Client: Which surface does my binder cover? The target is UDP-N-acetyl-D-mannosamine dehydrogenase from Pseudogracilibacillus auburnensis, possibly just one domain.

Target sequence: MPTHVLKRIRDIMREHNIKDISKVGLYGLTYKENVDDTRESPTLQILERMDEHLAFGVKVFDPFVKERIVDHQFKNFEDFINEIEILVIMVGHDHIKNNMELIKDKFILDTRNICTFEGTYKL

Starting 90-residue minibinder: DDDDDDDDEEDRRRRRRLLRLMRLQRRLVRAMGARALGDDERNRRFERFVERARRVLASDGDYDWEWLVFMAEMRLEEALPSYVAYLASQ

In silico complex, binder last:
């Protein structure tokens, strides 16, 4: 799974001529929706793979994980969204489902099939 | 296993390209670092990237080599404007 996510991110970056990995944001740090439990987190696995592949500076946000557990983790959703061009949805928290208006202008890799509008990328 | 041979050859080609990109980046850093007071942070970033890439090239890890070449190319593109300015100042 992590390798497939990296491939998809690279494809989106190439398609849209995005040359800065720090414009990529990962939404969700938990194992499942609407909890704060980071055990078995797919996003932590992806972050480890990205570090192995020299992809430094990726931004992260999760509305339920308040303590900082990774570099470039944002506390405020709007600050996070305003800093990125590519949004990767790893966890379908109710929070992001309730904030679809704020993400419509991003290139979105929707791994959870939660977006209600057209034009998102899938795995 | 014949399918694995084709993937292995492409990966070997990408490894060679990554190595060439690392050598070029090292030469750029050396040329600019001696002349770029106040760019020590840029030099440190490029040296770190080169050192990490060298470790990857020396390892037996299962990497996405196309991704690694992509990263190296992006870092080179980041450095090119400074290098062009340096050459123009000679």
């Amino acid at each position: 799974m992590p390798t497939h996510v990296l491939k998809r991110i690279r494809d989106i970056m190439r398609e849209h001529n995005i040359k800065d990995i720090s414009k990529v944001g990962l939404y969700g740090l938990t194992y499942k929706e609407n909890v704060d439990d980071t055990r078995e987190s797919p996003t932590l696995q992806i972050l480890e793979r990205m570090d192995e592949h020299l992809a430094f500076g990726v931004k992260v946000f999760d509305p339920f994980v308040k303590e900082r557990i990774v570099d470039h983790q944002f506390k405020n959703f709007e600050d996070f969204i305003n800093e990125i061009e590519i949004l990767v949805i790893m966890v379908g928290h109710d929070h992001i489902k309730n904030n679809m208006e704020l993400i419509k202008d991003k290139f979105i890799l929707d791994t959870r099939n939660i977006c209600t509008f057209e034009g998102t990328y899938k795995l | 296993d014949d399918d694995d041979d084709d993937d292995d050859e492409e990966d070997r080609r990408r490894r060679r390209r990554l190595l060439r990109l690392m050598r070029l980046q090292r030469r750029l850093v050396r040329a600019m670092g001696a002349r770029a007071l106040g760019d020590d942070e840029r030099n440190r970033r490029f040296e770190r990237f080169v050192e990490r890439a060298r470790r990857v090239l020396a390892s037996d890890g299962d990497y996405d080599w196309e991704w690694l070449v992509f990263m190296a190319e992006m870092r080179l593109e980041e450095a090119l404007p400074s290098y062009v300015a340096y050459l123009a100042s000679q």

Consultant: It covers a helical face bearing the target's R10, M13 and R14, the loop around K19, and the stretch from R49 to F56. Its own second and third helices and their connecting loop make the contacts. All structures and effects on binding here are computed, with nothing measured.

Client: Imagine the binder with V56Y and E66A. V56 grazes the target's E52 and L54, while E66 forms salt bridges with its R10 and R14. How would affinity compare?

Consultant: Predicted affinity is far lower, with no reliable placement on the target. Alanine cannot pair with arginine, and tyrosine may crowd the interface. Either could be responsible.

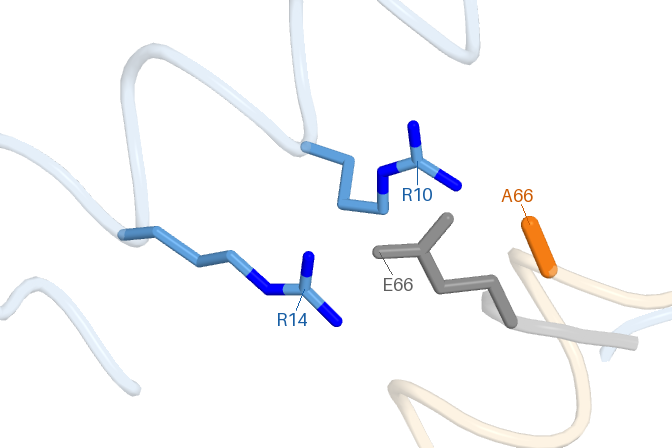
E66A beside the target's R10 and R14, with old side chains gray, new ones orange and target residues blue. Only one of the repeated predictions is pictured each time, with dashes for its possible hydrogen bonds; a bond that most other predictions lack is treated as absent in the text.

Client: Would M74D with E77G bind more strongly or weakly? M74 rests on the target's M13 and K19, and E77 pairs with that lysine.

Consultant: Much more weakly, by prediction, and no convincing complex emerges. Giving up both nonpolar packing and a salt bridge probably costs too much.

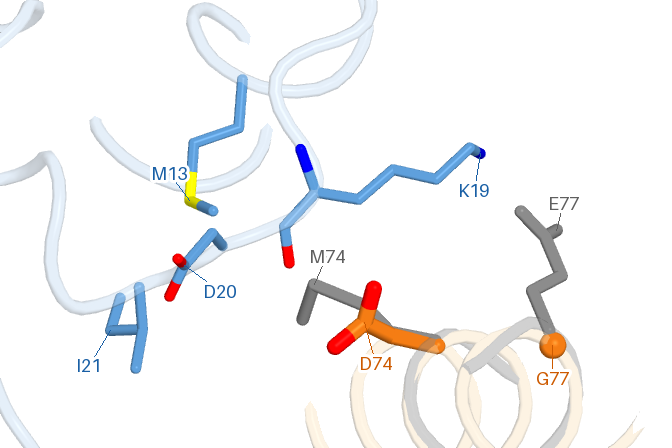
M74D and E77G near the target's M13, K19, D20 and I21.

Client: Do W67F and F70L leave affinity intact? W67 sits among the target's L6, I9, R10, I21, H53 and A55, hydrogen bonding to H53's backbone. F70 lies against its R10, M13 and R14.

Consultant: Predicted affinity actually increases, making this the best design so far. F67 retains the target's L6, R10, H53 and A55, without the hydrogen bond, and L70 keeps its predecessor's partners. The binder's E73 gains a salt bridge to the target's R14. Smaller hydrophobic groups may let the helix settle better, though neither mutation can be credited alone.

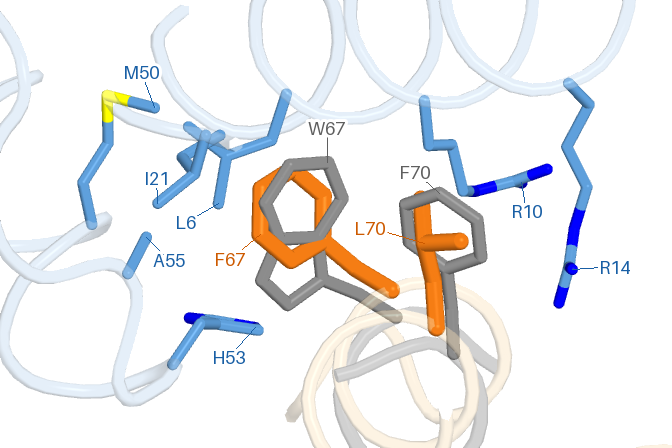
W67F and F70L among the target's L6, R10, R14, I21, H53 and A55.

Client: Imagine adding A53G and L68V to that. A53 brushes the target's L54, and L68 contacts its H53 and L54. How does affinity compare?

Consultant: It is predicted to be lower, so neither is kept. Both positions retain their partners, but the binder's R52 loses its hydrogen bond to the target's D51 backbone. Trimming both side chains may shift the helices slightly.

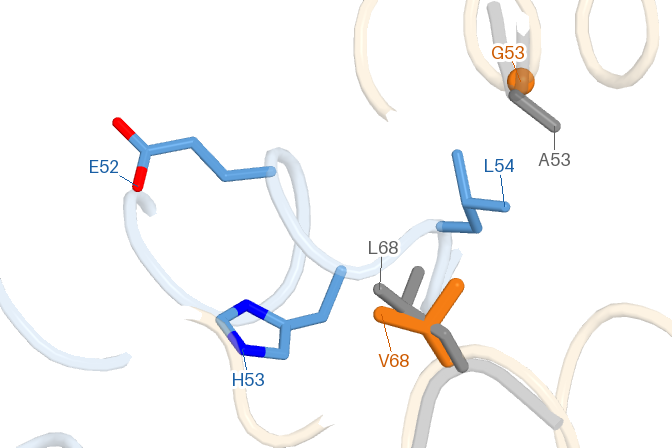
L68V and A53G beside the target's E52, H53 and L54.

Client: Stronger or weaker with F49L and R52I? F49 leans on the target's L54. R52 touches its F56 and holds D51 by a salt bridge and a backbone hydrogen bond.

Consultant: Far weaker in the prediction, with the binder's position uncertain. Isoleucine cannot make arginine's polar bonds, and leucine offers less surface than phenylalanine, so both may contribute.

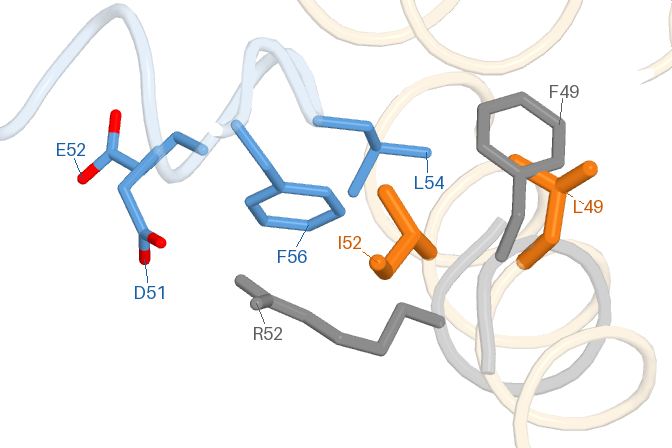
R52I and F49L laid onto the earlier design's pose, near the target's D51, L54 and F56.

Client: Does affinity survive Y63P and D64P? In the binder's loop, Y63 touches the target's H53, while D64 pairs with its R10 and bonds to H53 through the backbone.

Consultant: No, predicted affinity drops sharply, and no dependable arrangement appears. Proline has neither a charge nor a backbone NH, and consecutive prolines probably distort the loop.

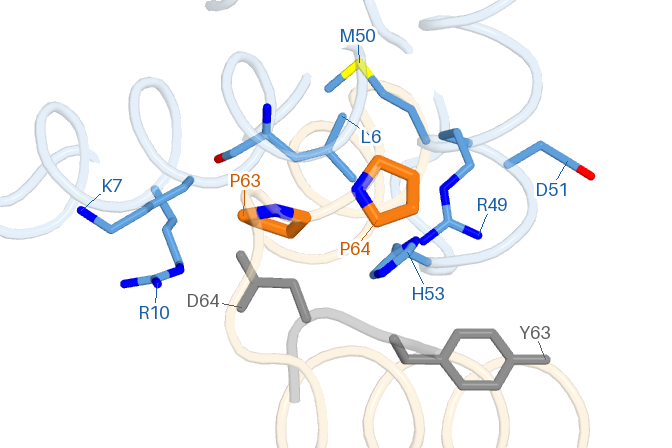
D64P and Y63P laid onto the earlier design's pose, near the target's R10, R49 and H53.

Client: Imagine the best design so far with A53G and E66D. A53 only skims the target's L54, and E66 bridges its R10 and R14. How would they compare?

Consultant: The variant has higher predicted affinity, and both mutations carry forward. G53 still skims L54. D66 preserves the salt bridges and adds a backbone hydrogen bond with the target's R14. The shorter acid may draw the helix closer, although its effect is not isolated.

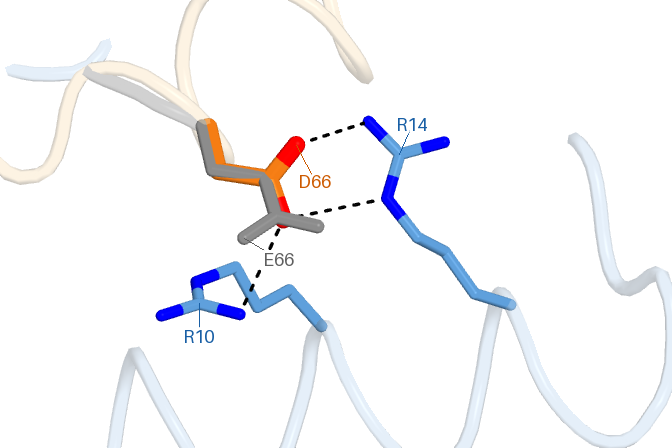
E66D with the target's R10 and R14.

Client: Would L68V plus M74D strengthen or weaken it? L68 meets the target's H53 and L54, and M74 now lies along its K19, D20 and I21.

Consultant: Modelled binding is much weaker. V68 keeps the same partners, but D74 puts negative charge near the target's D20, and the binder's L70 slips off both target arginines. Repulsion is a plausible cause, consistent with the earlier round containing M74D.

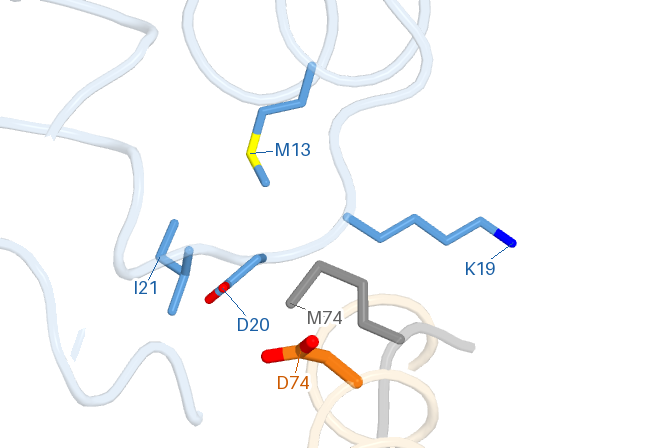
M74D near the target's M13, K19, D20 and I21.

Client: Do F49L and L68Q preserve affinity? F49 now covers the target's L54 and F56, and L68 touches its H53 and L54.

Consultant: No, computed affinity falls steeply, leaving no trustworthy docking. A smaller residue and a polar one probably weaken the hydrophobic enclosure of that target leucine.

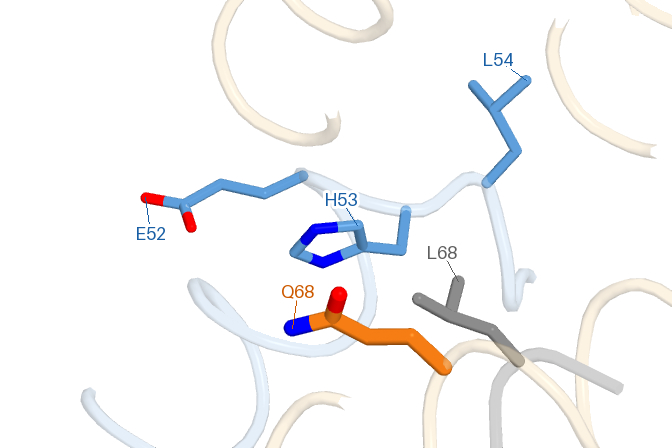
L68Q beside the target's E52, H53 and L54.

Client: Imagine R48M with F49R. R48 currently pairs with the target's D51 and touches F56, while F49 rests on its L54 and F56. Where would affinity land?

Consultant: Far lower, as predicted. M48 makes no lasting contact, R49 on the binder reaches only the target's F56, and the binder's D66 loses its salt bridge to R10. Arginine is probably a poor substitute for a ring against leucine.

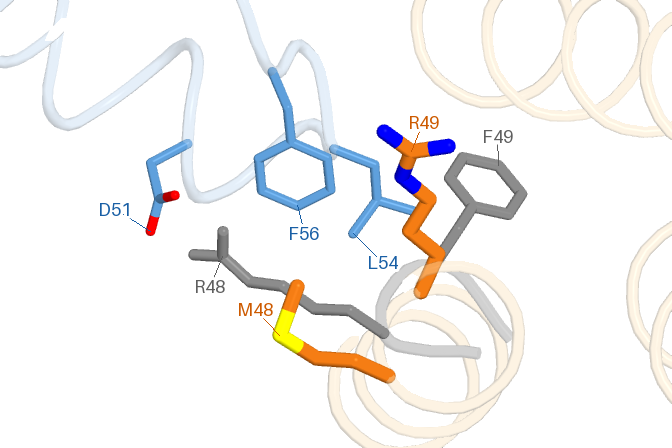
F49R and R48M near the target's D51, L54 and F56.

Client: Stronger or weaker with R14L, Q25L and L68V? The binder's own R14 and Q25, in its first helix, have no steady target contact. L68 contacts the target's H53 and L54.

Consultant: Stronger by prediction, and this becomes the best design so far. The new leucines stay off the interface, V68 keeps its partners, and the binder's V56 now packs against the target's L54. The leucines may stabilize the binder's fold. Since L68V also appeared in losing rounds, the contacts don't really explain the gain.

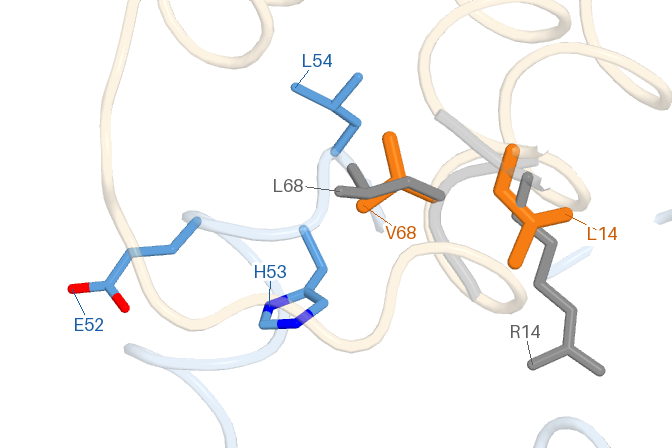
L68V and the binder's R14L, with the target's E52, H53 and L54.

Client: Is affinity intact after R52A and G53D? R52 grips the target's D51 and touches F56, while G53 barely reaches its L54.

Consultant: No, predicted affinity drops a long way. A52 merely grazes the target's L54, and D53 finds no stable partner. Removing the arginine while adding an acid near the target's D51 and E52 probably spoils the charge match.

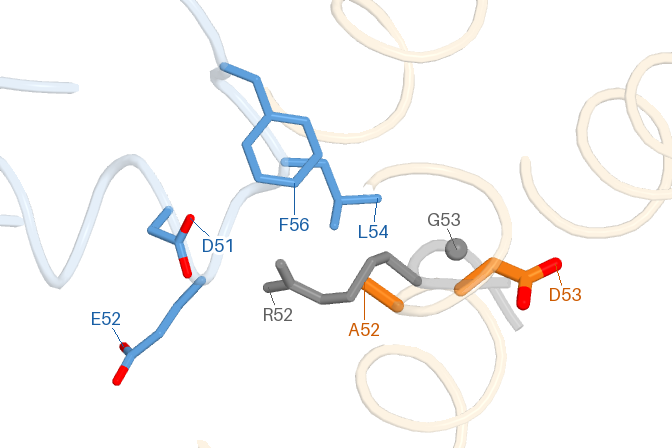
R52A and G53D near the target's D51, E52, L54 and F56.

Client: Imagine F49W, R52K and E77Q together. F49 covers the target's L54 and F56, R52 holds its D51 and touches F56, and E77 pairs with its K19. How does affinity compare?

Consultant: It is expected to be lower. W49 keeps the packing and adds a hydrogen bond to the target's L54 backbone. However, K52 retains only F56, and Q77 touches K19 without a salt bridge. The lost charge pairs may outweigh the new bond.

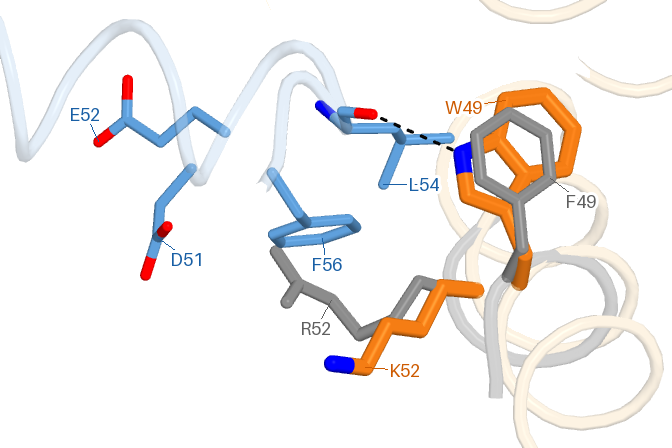
R52K and F49W beside the target's D51, L54 and F56.

Client: Would R52S with F67M be stronger or weaker? R52 bonds to the target's D51, and F67 nestles among its L6, I9, R10, H53 and A55.

Consultant: Weaker in the model. S52 only brushes the target's L54, and M67 lets go of its I9 and A55. Serine seems too short to reach D51, and flexible methionine may fill the hollow less well than a ring.

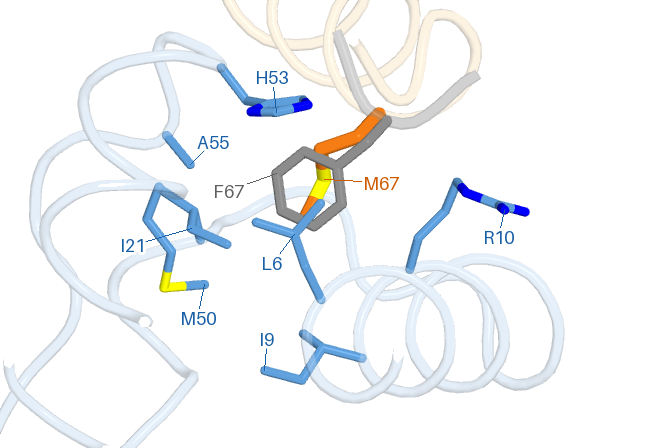
F67M among the target's L6, I9, R10, H53 and A55.

Client: Does affinity hold with D64G and L70M? D64 pairs with the target's R10 and bonds to H53 through the backbone. L70 lies on its R10, M13 and R14.

Consultant: No, predicted affinity drops. M70 keeps those partners, but G64 retains only the backbone bond, and the binder's D62 loses its hydrogen bond to the target's R49. A missing charge and a looser loop are plausible causes.

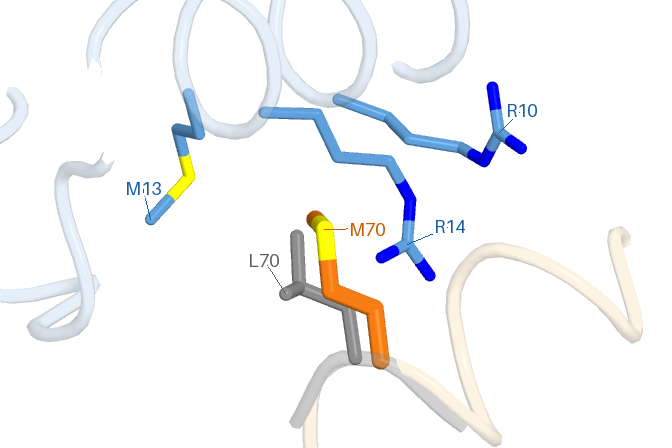
L70M against the target's R10, M13 and R14.

Client: Imagine F67Y with L70E. F67 contacts the target's L6, I9, R10, H53 and A55, and L70 its R10, M13 and R14. How would affinity compare?

Consultant: Predicted affinity is far lower. E70 gains salt bridges to both target arginines but leaves M13, while Y67 loses I9 and A55. The binder's R52 and D62 also lose hydrogen bonds. Extra charge pairing apparently cannot replace the nonpolar fit.

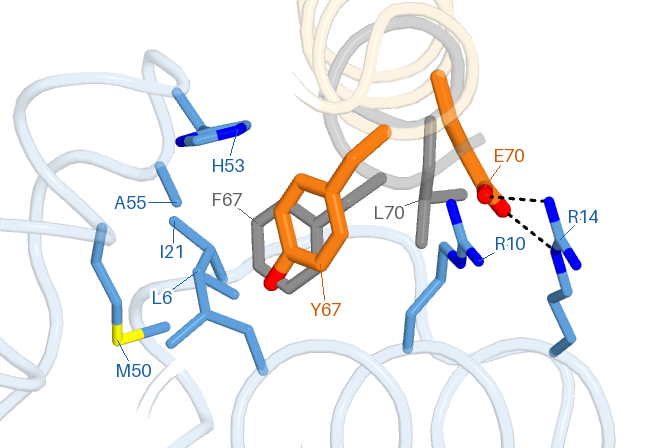
F67Y and L70E among the target's L6, R10, R14, H53 and A55.

Client: Which design is best overall?

Consultant: The one carrying R14L, Q25L, A53G, E66D, W67F, L68V and F70L. It is predicted to bind far better than the start, with a confidently modelled interface.

Its sequence: DDDDDDDDEEDRRLRRRLLRLMRLLRRLVRAMGARALGDDERNRRFERFVERGRRVLASDGDYDWDFVVLMAEMRLEEALPSYVAYLASQ

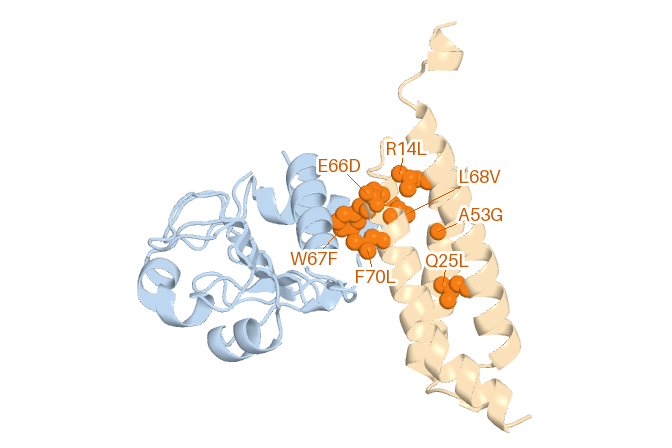
The whole final complex, with the target pale blue, the binder pale orange and side chains that differ from the start as orange spheres.

Client: What does this target want from a binder?

Consultant: The predictions favor a hydrophobic center with matched charges around it, although every round combines mutations, so individual roles are inferred. On the binder, the center is phenylalanine at 67, leucine at 70, and methionines at 71 and 74. F49, V56 and V68 surround the target's L54.

Around that, they favor binder acids at 64, 66 and 73 facing the target's R10 and R14, glutamate at 77 facing its K19, and arginine at 52 holding its D51. They disfavor acids at binder positions 53, 70 and 74, polar replacements at 67 and 68, prolines at 63 and 64, and giving up F49 or R52.